An exposed β-strand edge poses a mixed chemical problem: its backbone needs hydrogen-bond partners, while the sheet beside it presents nonpolar side chains bordered by charges. Such was the site on GTP cyclohydrolase I from Pseudomonadota, approached here with an 89-residue minibinder. All structures and outcomes were model predictions, and experiments might show otherwise.

Target sequence: MTPYDSTTPEKDSSIASQLEPVEHRPSREDAEKAVELLLRWAGDDPSREGLVDTPARVVRAYEEFFSGYQEDPEDMLARTFEEVEGYDDMVMLRGIDLQSHCEHHMVPILGQAHIAYLPDRRVVGISKLARVLDSFGRRLQTQETMTAQVANAIQNALKPKGVAILV

Starting binder: VQNIAVVSMKNLSEKEQEKYFDKLMSLRKRYKEAVEKGEVDEELELKATMLLEFMLDFPIKNKELRRRLKKAAREFFEEIRKAAEEENQ

Co-folded model of the target and the binder:
Amino acid sequence: MTPYDSTTPEKDSSIASQLEPVEHRPSREDAEKAVELLLRWAGDDPSREGLVDTPARVVRAYEEFFSGYQEDPEDMLARTFEEVEGYDDMVMLRGIDLQSHCEHHMVPILGQAHIAYLPDRRVVGISKLARVLDSFGRRLQTQETMTAQVANAIQNALKPKGVAILV
Amino acid sequence: VQNIAVVSMKNLSEKEQEKYFDKLMSLRKRYKEAVEKGEVDEELELKATMLLEFMLDFPIKNKELRRRLKKAAREFFEEIRKAAEEENQ
Repeated sequence: MTPYDSTTPEKDSSIASQLEPVEHRPSREDAEKAVELLLRWAGDDPSREGLVDTPARVVRAYEEFFSGYQEDPEDMLARTFEEVEGYDDMVMLRGIDLQSHCEHHMVPILGQAHIAYLPDRRVVGISKLARVLDSFGRRLQTQETMTAQVANAIQNALKPKGVAILV
Repeated sequence: VQNIAVVSMKNLSEKEQEKYFDKLMSLRKRYKEAVEKGEVDEELELKATMLLEFMLDFPIKNKELRRRLKKAAREFFEEIRKAAEEENQ
């Protein structure tokens, strides 16, 4: 008996299951109806003038807020790095605006982040570091999860001596 | 609110650890000189801070280097604190 046989069917661990949603996204109309339901739950009238367009506006906003799920920032770094020799300095980008949403209640996370890494043989333009953070930020997040995802993407693509994220 | 998350994914050789320690001391010296001239160099402060956090995260086996690093860390954070107090008259 191997230590891993009892808990993990071979089919369930595929990378494909991580890359696909459990189901296709609902229609935009169904998403708008869900927002309408939440407005009624909150105790207000979705048909009143101030709220009649709110379901559509929320769904459109969420489309932007969560567009990062369709992106692969690790791959972007892997495709755009340059190779260097003998680079001994730390690469740092400071003051990156952070806009995300907390996975617990979908409330905004706002702040600033700084990213640094100690290069080995691969570097990217510093604008790419901001793009990595932004991509992971356009998802439902916790601060801990987001910092790990950013660090791992940089680690896997650039194979640096170390990565640090300060938020 | 500041949070620091460090991920160190590679072991550093003892030679590399000493090289980065020397770099840290150079950055700290430049920071101290800037403060003494009344200059605010936020990028230099952050660069030194992040390099320090990298080194504090590595499992340094050399006892003398580890002691020197911890001493430098205490002194540098005190230098930052004092500089911030002088700015907030």

The binder's strand paired with the target's V163, I165 and V167. Its second helix lay across the target's sheet, and its first helix met the charged rim. Each variant carried binder mutations and was compared with the parent sequence, the best design up to that point.

The model suggested that I4->R left affinity where it was. Both side chains lay against the target's L166 from the binder's strand, arginine's aliphatic stem presumably standing in for isoleucine. I4 stayed.

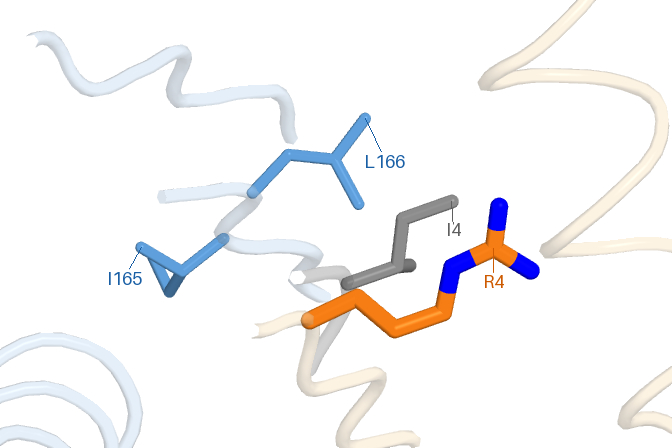
I4->R beside target I165 and L166, with the old side chain gray, the new one orange and target residues blue. Dashes in these pictures mark polar contacts in a single prediction; the discussion ignores those that don't recur across predictions.

Predicted binding improved after M50->F. From the second helix, methionine had reached the target's M90, M92, H114, A116 and A164; phenylalanine kept these and added I115 and L166. A broad, rigid ring probably filled this largely nonpolar patch better than a flexible chain. F50 entered the parent sequence.

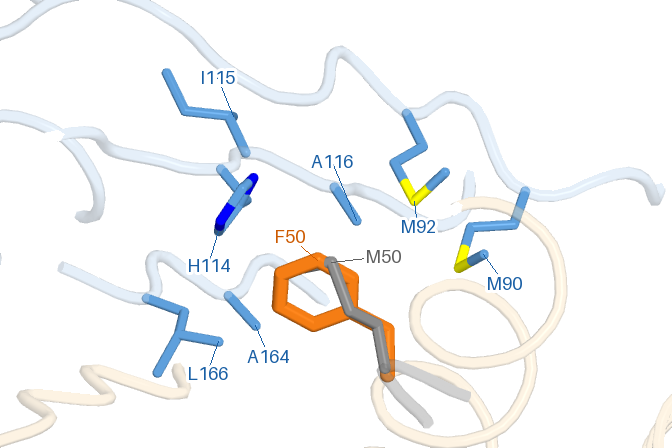
M50->F among target M90, M92, H114, I115, A116, A164 and L166.

N3->H, in the strand, left computed binding as it was. Histidine preserved the backbone hydrogen bonding to the target's V167 and leaned on Q143, E144 and T147 of a target helix, but the added contact brought no evident benefit. It was not retained.

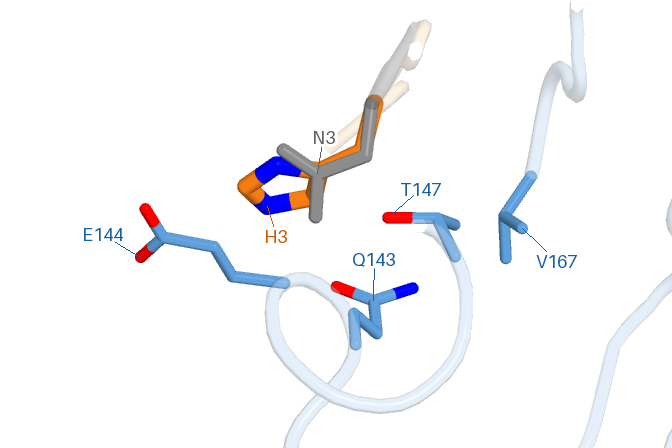
N3->H with target Q143, E144, T147 and V167.

Q2->R appeared neutral in the predictions. Glutamine, in the loop before the strand, had rested on the target's L166, whereas arginine only grazed Q143, L166 and V167. The parent sequence stood.

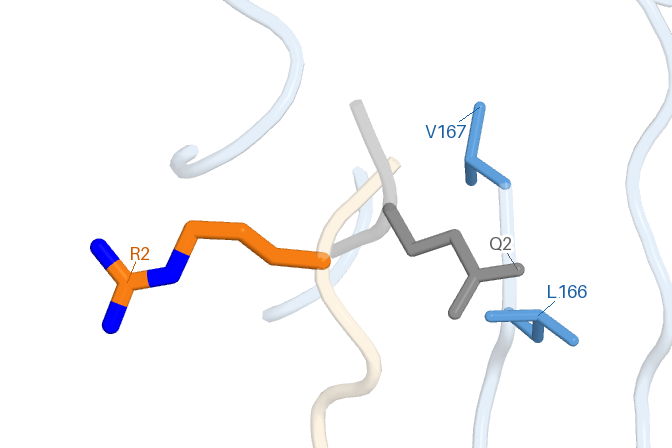
Q2->R near target L166 and V167.

Q2->T likewise did essentially nothing to modelled binding and was set aside. The shorter threonine still met the target's L166, suggesting that this position was undemanding about length.

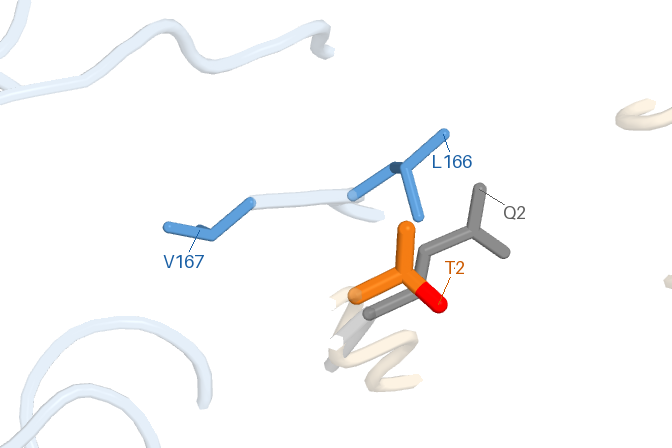
Q2->T near target L166 and V167.

With V7->S, the binder's predicted hold was unchanged. Serine exchanged valine's packing against the target's Q155 for a hydrogen bond to it, perhaps an even trade, while the backbone stayed paired with V163. Valine remained.

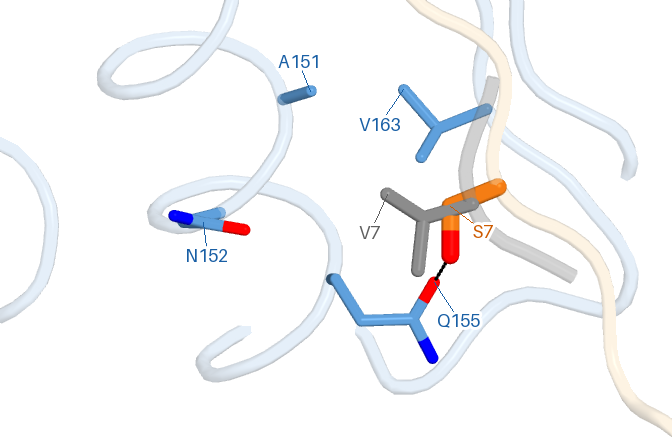
V7->S with target A151, N152, Q155 and V163.

The model suggested that Y20->E, E43->D and F54->Q together lowered affinity. In the first helix, E20 stayed against the target's K161 but lost tyrosine's hydrogen bond to it and the contact with L118. In the second, D43 formed a salt bridge with the target's R94. Q54 hydrogen-bonded to the target's V163 backbone but gave up phenylalanine's contacts with M90, A116, Y117 and A164. Losing aromatic surface was a plausible cause, though no single mutation could be blamed. All were dropped.

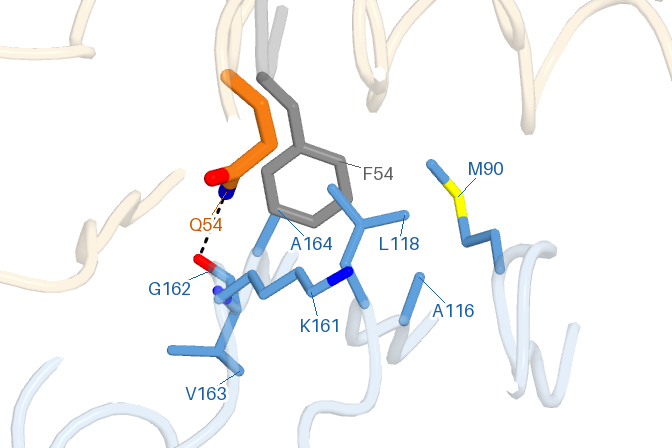
F54->Q with target M90, A116, L118, K161, G162, V163 and A164.

Computed binding remained comparable after L46->I. In the second helix, either isomer lay against the target's M92, R94 and H114, so the branching seemed unimportant. Leucine was kept.

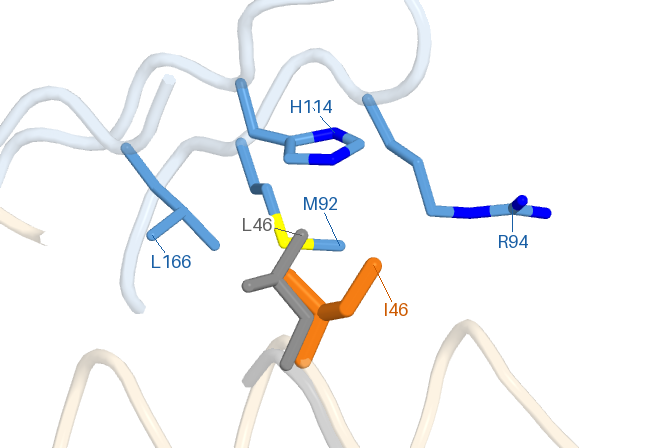
L46->I with target M92, R94, H114 and L166.

Y20->F with L51->K greatly weakened predicted binding, and the model could no longer place the binder reliably. Phenylalanine lacked the hydroxyl available for bonding to the target's K161, and lysine put a charge where leucine had skimmed the target's M90. Either might have been responsible, but there were no trustworthy contacts to decide it. Neither was kept.

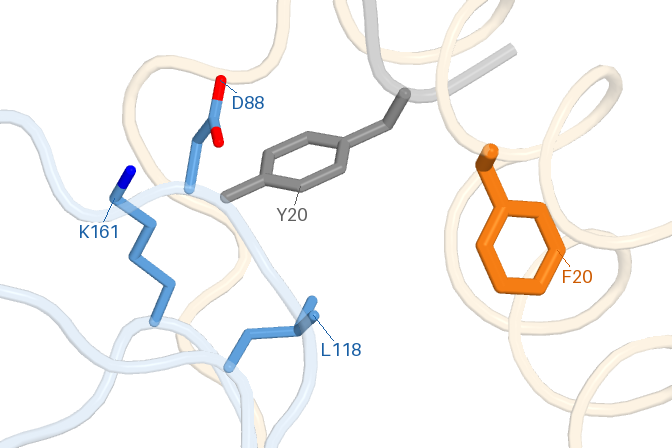
Y20->F laid onto the earlier design's pose, with target D88, L118 and K161.

A5->H with V7->Q appeared to boost modelled binding. Both strand positions kept their backbone pairing. Histidine extended alanine's contact with the target's T147 to A148, while glutamine lay against A151 and hydrogen-bonded to N152 and Q155. Longer polar side chains may have suited this partly polar target helix, although their contributions could not be separated. Both joined the parent sequence.

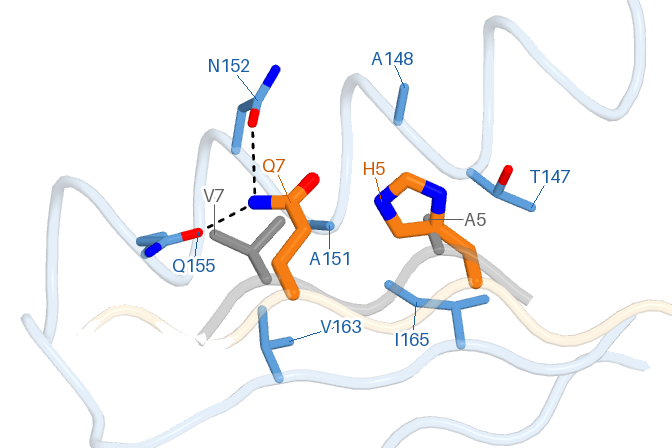
V7->Q and A5->H with target T147, A148, A151, N152, Q155, V163 and I165.

E42->Y had essentially no computed effect. Tyrosine, in the second helix, lost the salt bridge to the target's R94 and found no lasting partner. The binder's E43 formed a bridge to R94 instead, which may have compensated. E42 stayed.

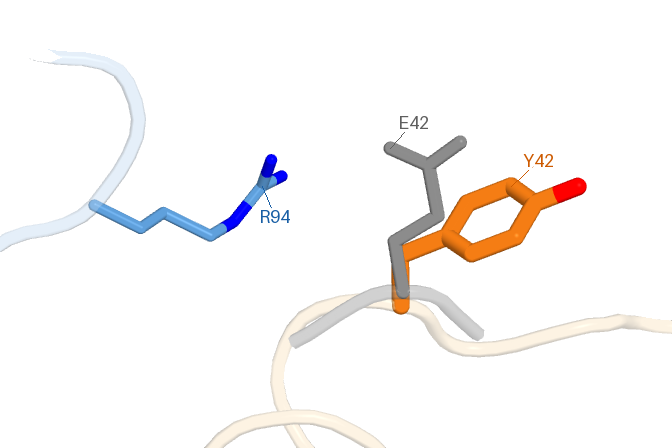
E42->Y near target R94.

With N3->L, the modelled grip on the target was unchanged. Asparagine had made only glancing contact in this parent sequence; leucine met the target's Q143 and E144 and paired through its backbone with V167. Again, extra contact here was not enough, and the mutation was left behind.

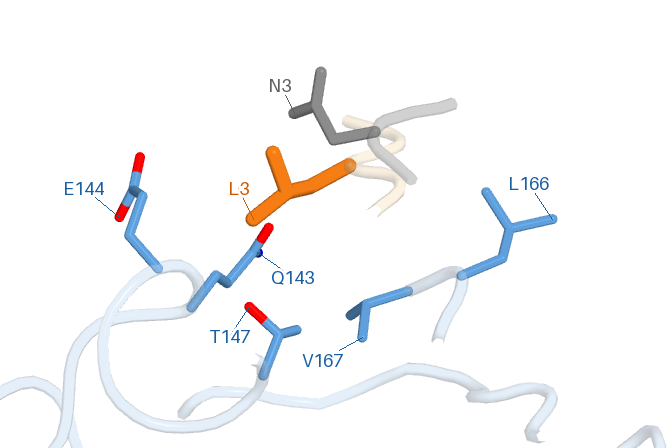
N3->L with target Q143, E144, T147, L166 and V167.

The model suggested that F54->Y reduced affinity. Tyrosine hydrogen-bonded to the target's K161 backbone and still touched L118 and G162, but left M90, A116, Y117, V163 and A164. The binder's Y20 and F58 also lost the target's L118. Satisfying the hydroxyl seemed to draw the ring out of its nonpolar seat, echoing the contacts lost with glutamine. F54 was retained.

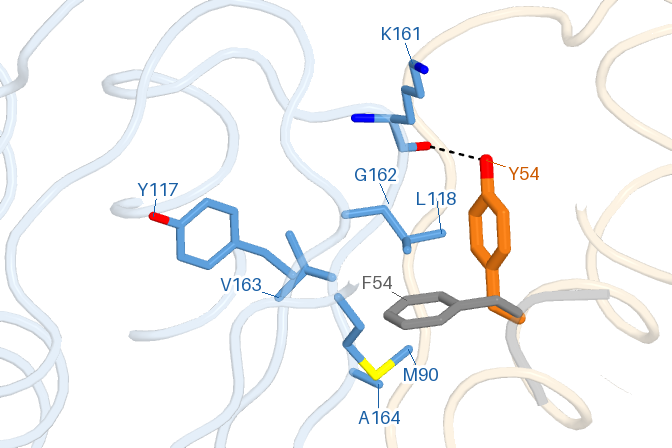
F54->Y with target M90, Y117, L118, K161, G162, V163 and A164.

Predicted binding improved after S8->V, which was carried forward. Both residues only brushed the target's K161 and G162, so the contacts did not explain the gain. Valine's preference for β-structure may have steadied the binder's strand.

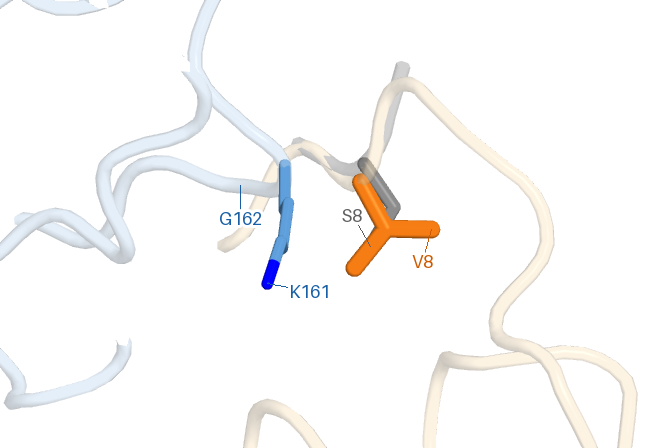
S8->V near target K161 and G162.

I4->L with K47->E left computed binding much as before. Leucine kept the contact with the target's L166, and glutamate, in the second helix, held M90 but lost M92. The binder's Q7 also lost its side-chain contacts with the target helix, a caution against crediting those too heavily. Neither mutation was adopted.

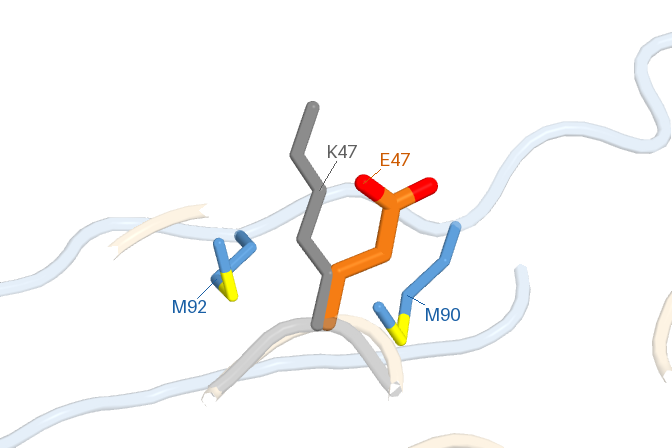
K47->E with target M90 and M92.

F50->Y appeared to compromise predicted binding severely. Tyrosine kept the ring's contacts and even hydrogen-bonded to the target's H114 backbone, but the binder's F54 lost the target's A116 and Y117. That new bond probably could not repay the cost of burying a hydroxyl and disturbing the neighboring ring. F50 stayed.

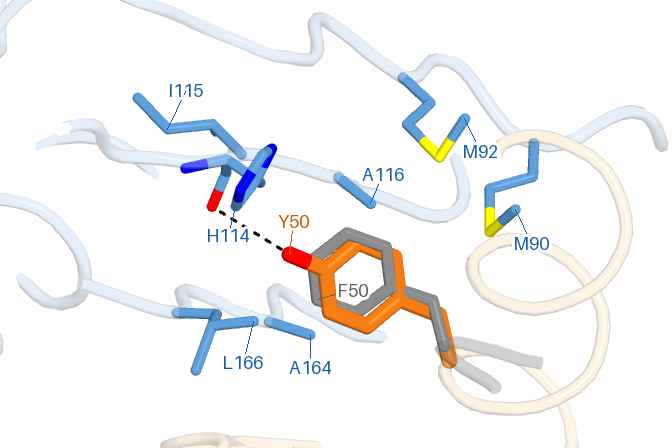
F50->Y among target M90, M92, H114, I115, A116, A164 and L166.

Combining Q2->R, N3->H and F77->Y improved modelled binding, and all three were kept. Arginine settled against the target's L166, which glutamine had only grazed in this parent sequence. Histidine met the target's Q143 and E144, hydrogen-bonded to T147 and paired with the V167 backbone. Position 77, in the third helix, stayed clear of the target. Q2->R and N3->H had each been neutral in an earlier parent sequence, so the gain could have come from their combination, the changed strand around them or an indirect effect of Y77.

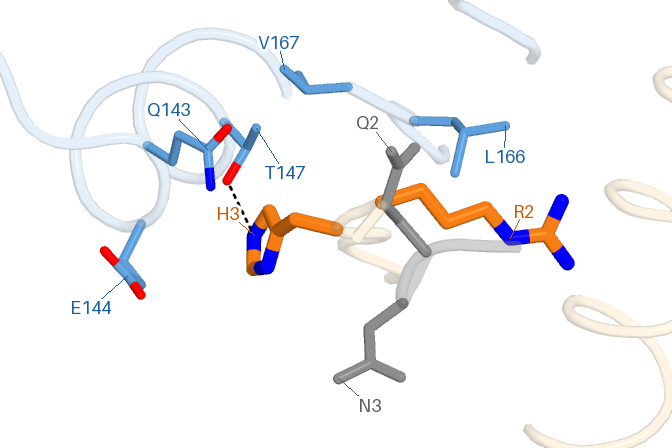
N3->H and Q2->R with target Q143, E144, T147, L166 and V167.

That variant was the best overall, carrying Q2->R, N3->H, A5->H, V7->Q, S8->V, M50->F and F77->Y. It was predicted to bind far better than the starting design, with a confidently modelled interface.

Final binder: VRHIHVQVMKNLSEKEQEKYFDKLMSLRKRYKEAVEKGEVDEELELKATFLLEFMLDFPIKNKELRRRLKKAAREFYEEIRKAAEEENQ

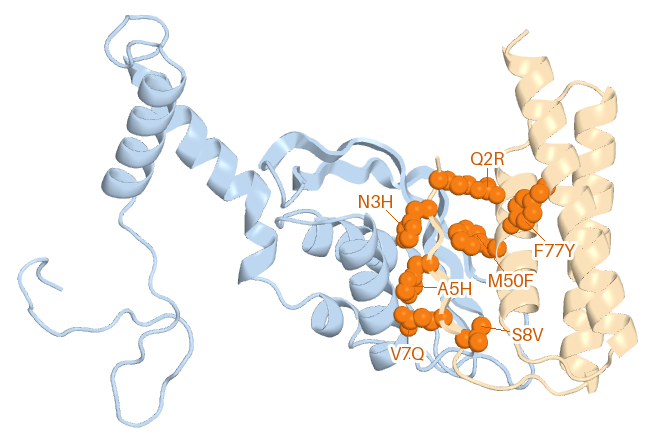
The whole final complex, with the target pale blue, the binder pale orange and side chains that differ from the start as orange spheres.

For this target, the predictions favored a paired strand beside a nonpolar core. Binder positions 3, 5, 7 and 9 supplied backbone hydrogen bonds to the target's V167, I165, V163 and K161. Histidines at 3 and 5 and glutamine at 7 reached the target helix, though they helped only as parts of combinations, and valine was preferred to serine at 8. The clearest preference was for phenylalanine at binder positions 50 and 54, covering the sheet around the target's M90, A116 and A164, with an aliphatic residue alongside at 46.

At the rim, the favored design kept Y20 against the target's L118 and K161, and an acid near the target's R94. Both variants that replaced Y20 fared worse, one also putting lysine at 51, so those changes called for caution without being individually implicated. Binder positions 2, 4, 42 and 47 were forgiving of the substitutions tried. Above all, the predictions argued against polar groups at 50 and 54, where even an added hydroxyl that found a hydrogen bond lowered the expected affinity.